The starting design was a 119-residue nanobody (VHH) modelled against the PpiC domain of the chaperone SurA from Aromatoleum aromaticum, where it lay across a helix and a neighboring strand.

Target sequence: GEEFELAHILIRVPEAATQQQMAGLVARAETAKQRLNSGDDFARVAASYSDAPDAMNGGALGWRSRDRLPPLFAEAVRELSPGSVSPVLRSSAGLHIVKLLD

Starting nanobody: QLQLVESGGGLVQAGGSLRLSCTASGRIYLMGWFRQGPGKEREFVALIVWSDGSAYYADSVKGRFTISRDNAKNTLYLQMNSLKSEDTAVYYCAAINSLRPDGTIYFYWGKGTRVTVSS

Modelled complex:
């Protein structure tokens, strides 16, 4: 099957997040995207913004087949070219930015 | 499709004030302002929660800019005071009409209104 090399940023959303908290988290995610779009290194932005354990490793997810990706990531990756980053994605875990490395 | 129409841009001297407006054609969950200065990427300015008016600001504009809305007119405002030359940009109105539990967060964007702050 098709394989993708990915990195990501997770901004965790609390289960009981208020609309105010959600707006702040959306703003934080968009700020991270703006830094990426301005040319900042993905690993540095991940270290600063990501709540995921892989933040210490630059957000690296390694190589994943399409079948092993969450449907949300699989759909987002379909729209990406290598080196580009996804829109902000929402899941039950929070807000995500995914980069297609290769 | 959510339509957003900005107005209120123009030329203003440093230290001056300007008020931007944006009218939306439909339902809104979050609405806000982004801007793109010459040779720069688009950056966050302010967001407002439509239901209760709670506001969030970029650090660069806190204390100088105020975001607000008028539910009856479905209109977003940005009051910009103490303007600086670095505030020169095209200002874009942006909105999210809903948040799904799983999915893309999609901003609808206006065409922008130009603000030029002269010395």

All structures and outcomes described here came from prediction, and none was measured. Numbering is sequential along each chain, not by an antibody scheme, and residues belong to the nanobody unless assigned to the target.

Y29, L30, F34, F44, L47, V49, Y56, L99 and F107 covered the target helix from Q19 to E30, while S51 and S54 hydrogen-bonded to target Q19 and Q20, respectively. The CDR3 loop followed the strand and the loop leading into it, with backbone hydrogen bonds joining G103 to target R90 and I105 to target V88. Each mutant was built on and compared with the template, the best design at that point.

S54L+P101K scored below the starting design. S54 had hydrogen-bonded to target Q20, and P101 had grazed target R90, S91 and S92. No reliable pose was obtained, so the cause can only be inferred: a leucine side chain cannot form that bond, and lysine would bring positive charge near the target arginine.

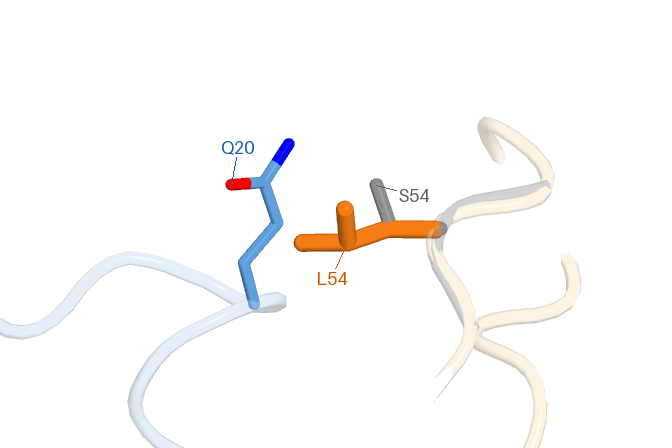
S54L laid onto the template's pose beside target Q20, with the old side chain gray, the new one orange and the target blue. Only one of the repeated predictions is pictured each time, with dashes for its possible hydrogen bonds; the text follows the consensus of the predictions, so the two can differ.

For Y29N+V49D, the predicted effect was strongly negative. Both original residues had rested against target Q19, and the mutant could not be placed with confidence. Exchanging two packing side chains for a small amide and an acid probably removed nonpolar cover from this end of the helix.

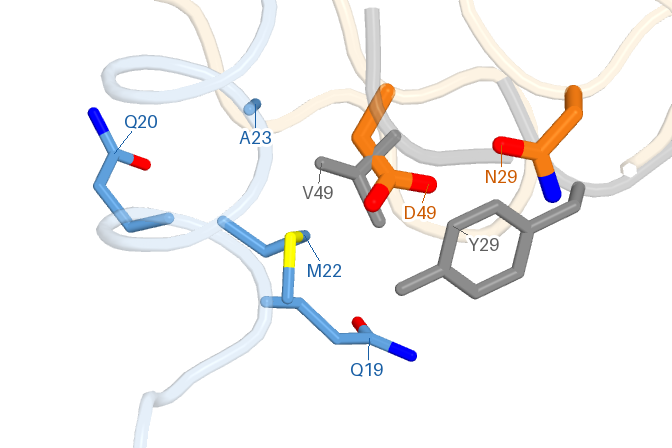
Y29N and V49D with target Q19, Q20, M22 and A23.

S51D+G103R scored far above the starting design and became the template. R103 kept the backbone bond to target R90, whereas D51 gave up the hydrogen bond to target Q19, from which Y29 also withdrew. E41 gained packing against target R35 and a hydrogen bond to target S38, although it approached the like-charged target D40. These mixed changes did not readily explain so large a gain, and neither mutation could be credited alone.

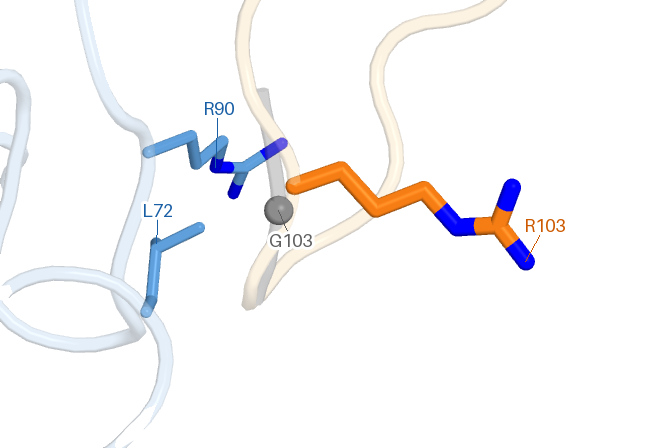
G103R with target L72 and R90.

S54T+T104I was computed to be unfavorable. I104 added target E75 and A76 to the threonine's partners, target P87 and L89. However, T54 lost steady contact with target Q20, and E41 left target R35 and S38. The wider packing at position 104 apparently did not offset the losses.

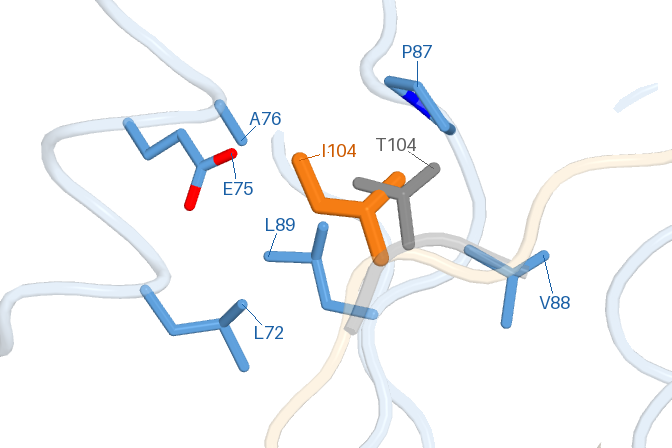
T104I with target E75, A76, P87 and L89.

D102R+I105P was predicted to be severely damaging. In the template, D102 and I105 had made backbone bonds to target R90 and V88. The mutant adopted a different pose, with R102 bonded to target R28 and P105 against target A27 and R28. Proline lacks a backbone amide hydrogen and restricts the chain, which plausibly disrupted the original pairing.

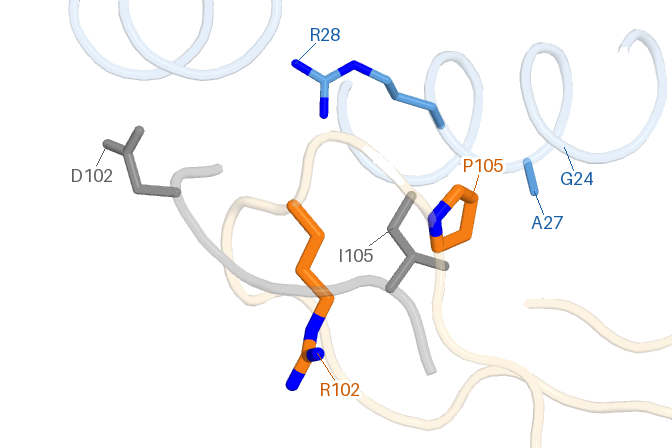
D102R and I105P with target G24, A27 and R28, the template laid onto the new pose.

I105V+F107L scored far below the template. I105 had packed against target V88 and R90, and F107 against target V26 and E30. Shrinking both side chains may have left the space between helix and strand underfilled, but no dependable pose was available to show this.

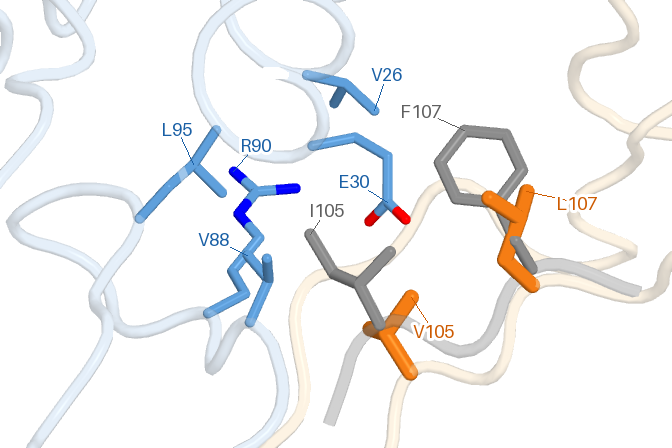
I105V and F107L laid onto the template's pose, with target V26, E30, V88 and R90.

The predicted effect of D102G+I105L was negative. G102 preserved the backbone bond to target R90. L105 touched target V26 and V88 but lost the backbone bond to the latter, and L30 lost its contact with target V26. Leucine lacks isoleucine's β-branch and may have supported the extended backbone less well, while glycine may have loosened the loop.

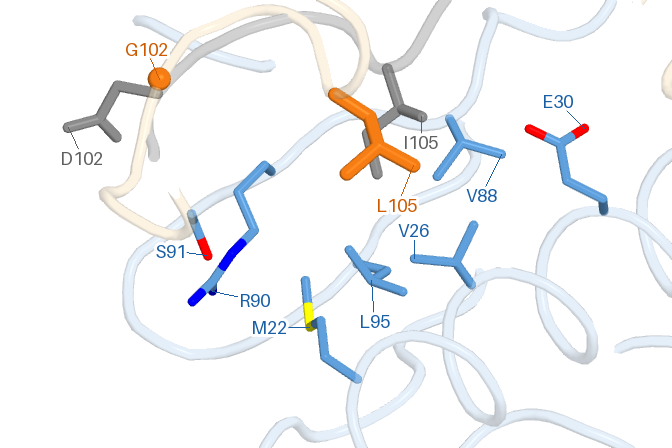
D102G and I105L with target V26, V88, R90 and S91.

D102Q+T104Y was computed to be unfavorable. Q102 only brushed target R90, without the earlier backbone bond, and Y104 reached the same target P87 and L89 as the smaller threonine. E41 also lost target R35 and S38. The ring thus seemed to offer little in return for the missing hydrogen bonds.

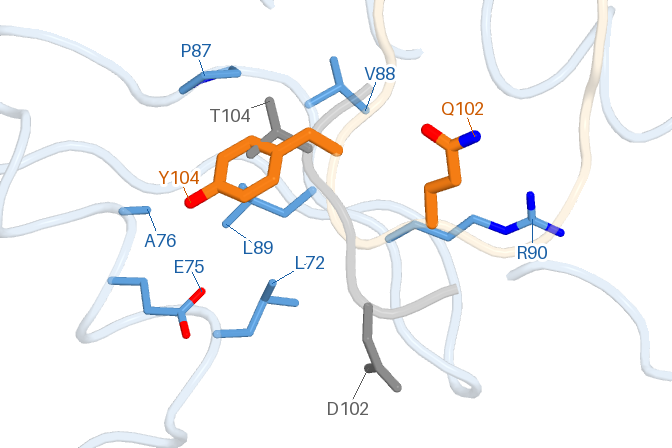
D102Q and T104Y with target P87, L89 and R90.

Y56Q+I96R had a strongly negative predicted effect. The Y56 ring had lain over target G24 and A27, whereas Q56 turned to target Q20 and bonded to its backbone. Position 96 stayed marginal to target V26, and L30 and L99 lost target V26 and M22, respectively. Glycine and alanine leave a flat helical patch that probably suited a ring, although a poorly accommodated R96 could also have contributed.

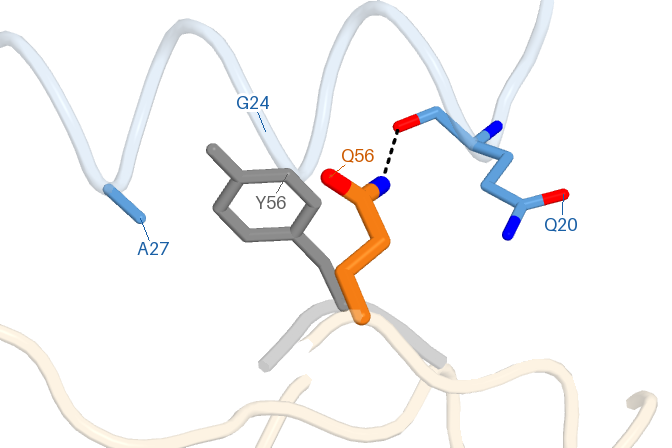
Y56Q with target Q20, G24 and A27.

L30F+I105L was predicted to be highly damaging. The pose shifted, with F30 contacting target Q19, M22 and A23 where leucine had covered target A23 and V26. L105 again lacked the backbone bond to target V88 and lay against target V26 and L95. Extra bulk at position 30 may have displaced the helix contact while leucine weakened the backbone pairing.

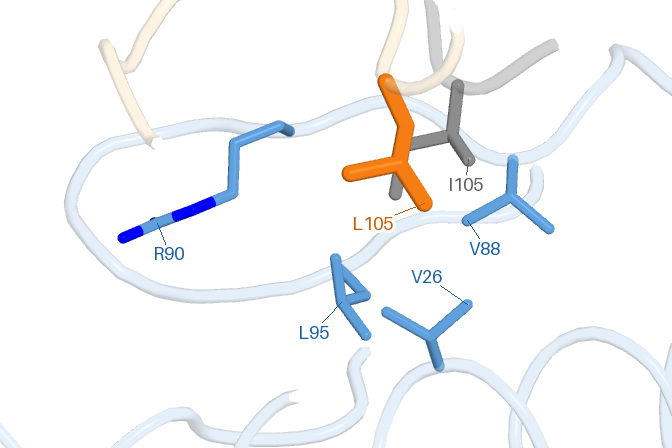
I105L with target V26, V88, R90 and L95.

R100D+T104L scored about level with the template and was not retained. Position 100 only skimmed target R90 with either charge, so the aspartate yielded no evident salt bridge. L104 added target L72 to its contacts, while S54 lost target Q20. Once more, broader packing at position 104 came without a net gain.

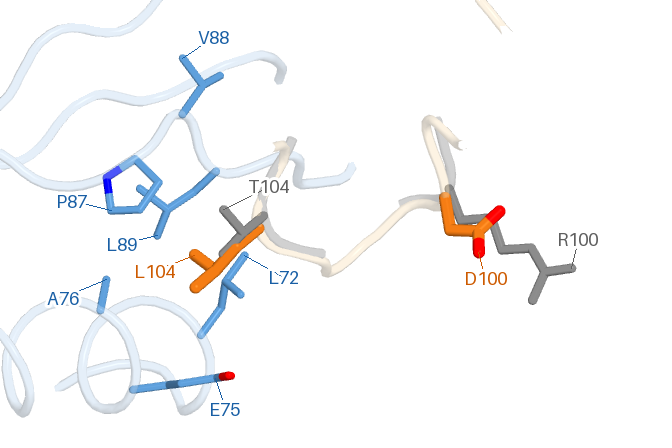
R100D and T104L with target L72, P87 and L89.

D51Y+P101Y was predicted to be tolerated, with little net change, and the template stood. D51 had scarcely reached target Q19, and Y51 had no stable partner. Y101 packed against target R90, S91 and S92, far more than proline had, but this added contact did not translate into an advantage for the pair.

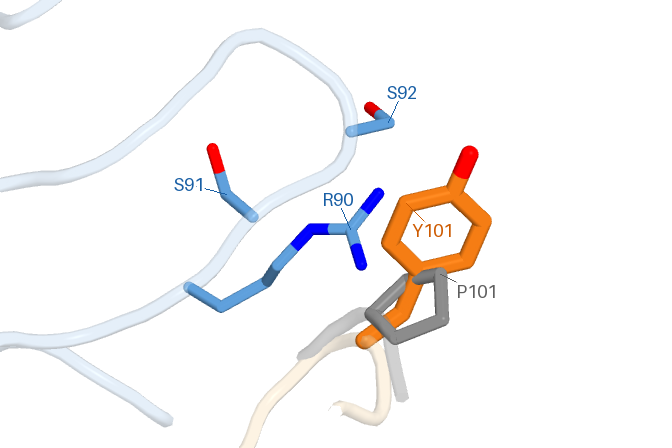
P101Y with target R90, S91 and S92.

T104L+I105Q was computed to be very unfavorable. L104 contacted target L72, E75 and L89, but Q105 made no lasting contact, losing both the packing and the backbone bond at target V88. Since T104L had been tolerated alongside R100D, the likelier cause was the polar glutamine at a site suited to a nonpolar side chain.

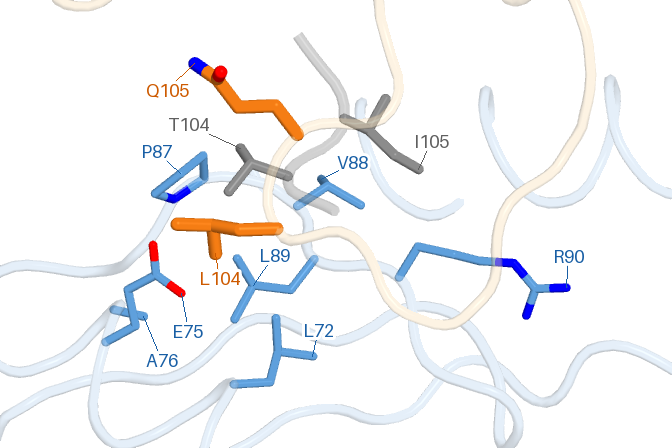
T104L and I105Q with target L72, E75, V88, L89 and R90.

A55T+I105V was predicted to be advantageous and became the template. V105 kept the backbone bond and packing with target V88, though it no longer packed against target R90, and T55 retained the backbone hydrogen bond to target Q20. Y29 gained a hydrogen bond to target Q19, and L47 reached target A23. Valine's β-branch plausibly preserved the pairing, but neither mutation was isolated. The result also pointed to F107L, alone or in combination, as the liability in I105V+F107L.

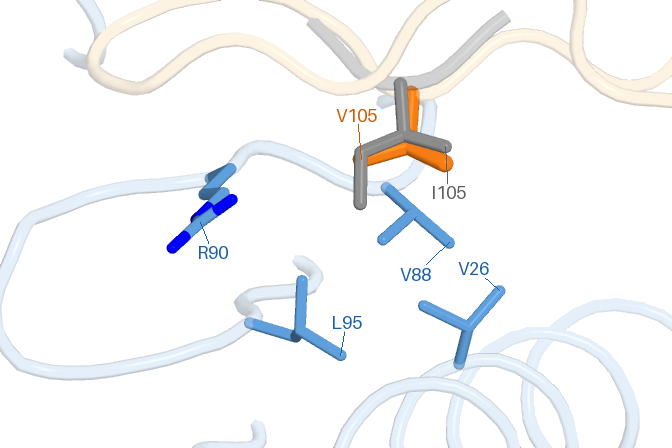
I105V with target V26, V88, R90 and L95.

For L99F+R103T, the predicted effect was about neutral, and neither mutation was kept. F99 extended the leucine's contacts with target M22 and R90 to target V26 and L95 and added a backbone hydrogen bond to target R90, while Y29 lost its bond to target Q19. T103 maintained the main-chain pairing with target R90, suggesting that arginine was not essential at position 103.

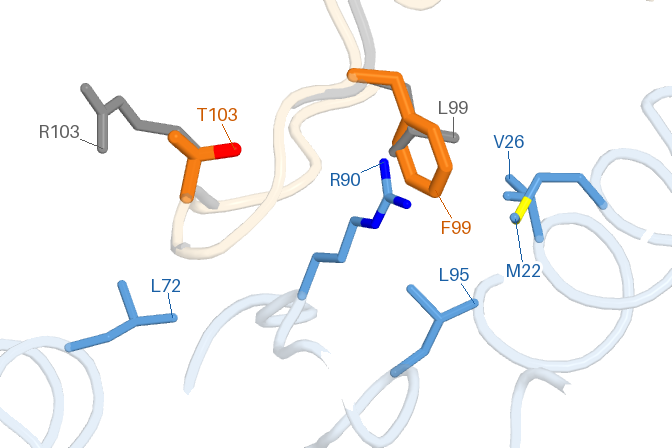
L99F and R103T with target M22, V26, L72, R90 and L95.

Y29E+L30Y scored below the template. E29 lost the hydrogen bond to target Q19 and only grazed target R90, while Y30 traded target V26 for M22. S98 gained bonds to target R90, but L99 lost target M22 and R90, and L47 lost target A27. As with phenylalanine, a ring at position 30 may have disturbed the fit along the helix.

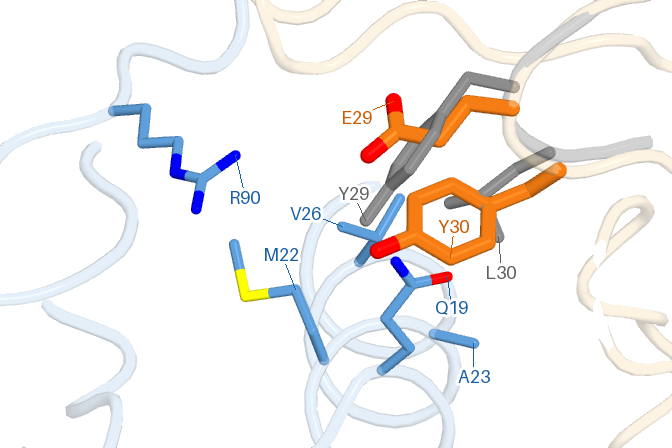
Y29E and L30Y with target Q19, M22, A23, V26 and R90.

The best design overall carried S51D+A55T+G103R+I105V. It scored far above the starting design, and its interface was predicted with moderate confidence.

Final nanobody: QLQLVESGGGLVQAGGSLRLSCTASGRIYLMGWFRQGPGKEREFVALIVWDDGSTYYADSVKGRFTISRDNAKNTLYLQMNSLKSEDTAVYYCAAINSLRPDRTVYFYWGKGTRVTVSS

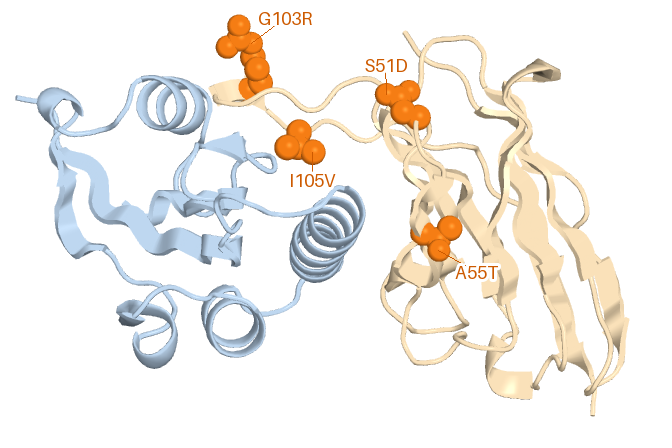
The final complex, with the target pale blue, the nanobody pale orange and the side chains that differ from the start as orange spheres.

Taken together, the predictions favored a binder that paired its backbone with target V88 and R90 while covering the adjacent helix with nonpolar and aromatic side chains. Positions 102, 103 and 105 carried the pairing. Position 105 did best with β-branched, nonpolar valine or isoleucine; leucine, glutamine and proline each appeared only in poorer mutants that lacked its backbone bond. Aspartate was preferred at 102, whereas 103 kept its bond with glycine, arginine or threonine.

On the helix, the predictions favored leucine at 30 against target A23 and V26, an aromatic ring at 56 over target G24 and A27, and phenylalanine at 107 against target V26 and E30. Leucine or phenylalanine served at 99, and Y29, V49 and S54 were best retained near target Q19 and Q20. Changes to avoid included rings at 30 and small polar or acidic residues at 29 and 49. Positions 51, 100 and 101 appeared permissive, and no mutant with a larger side chain at 101 or 104 improved on its template. Because every mutation came in a pair, these preferences for single positions remained inferences.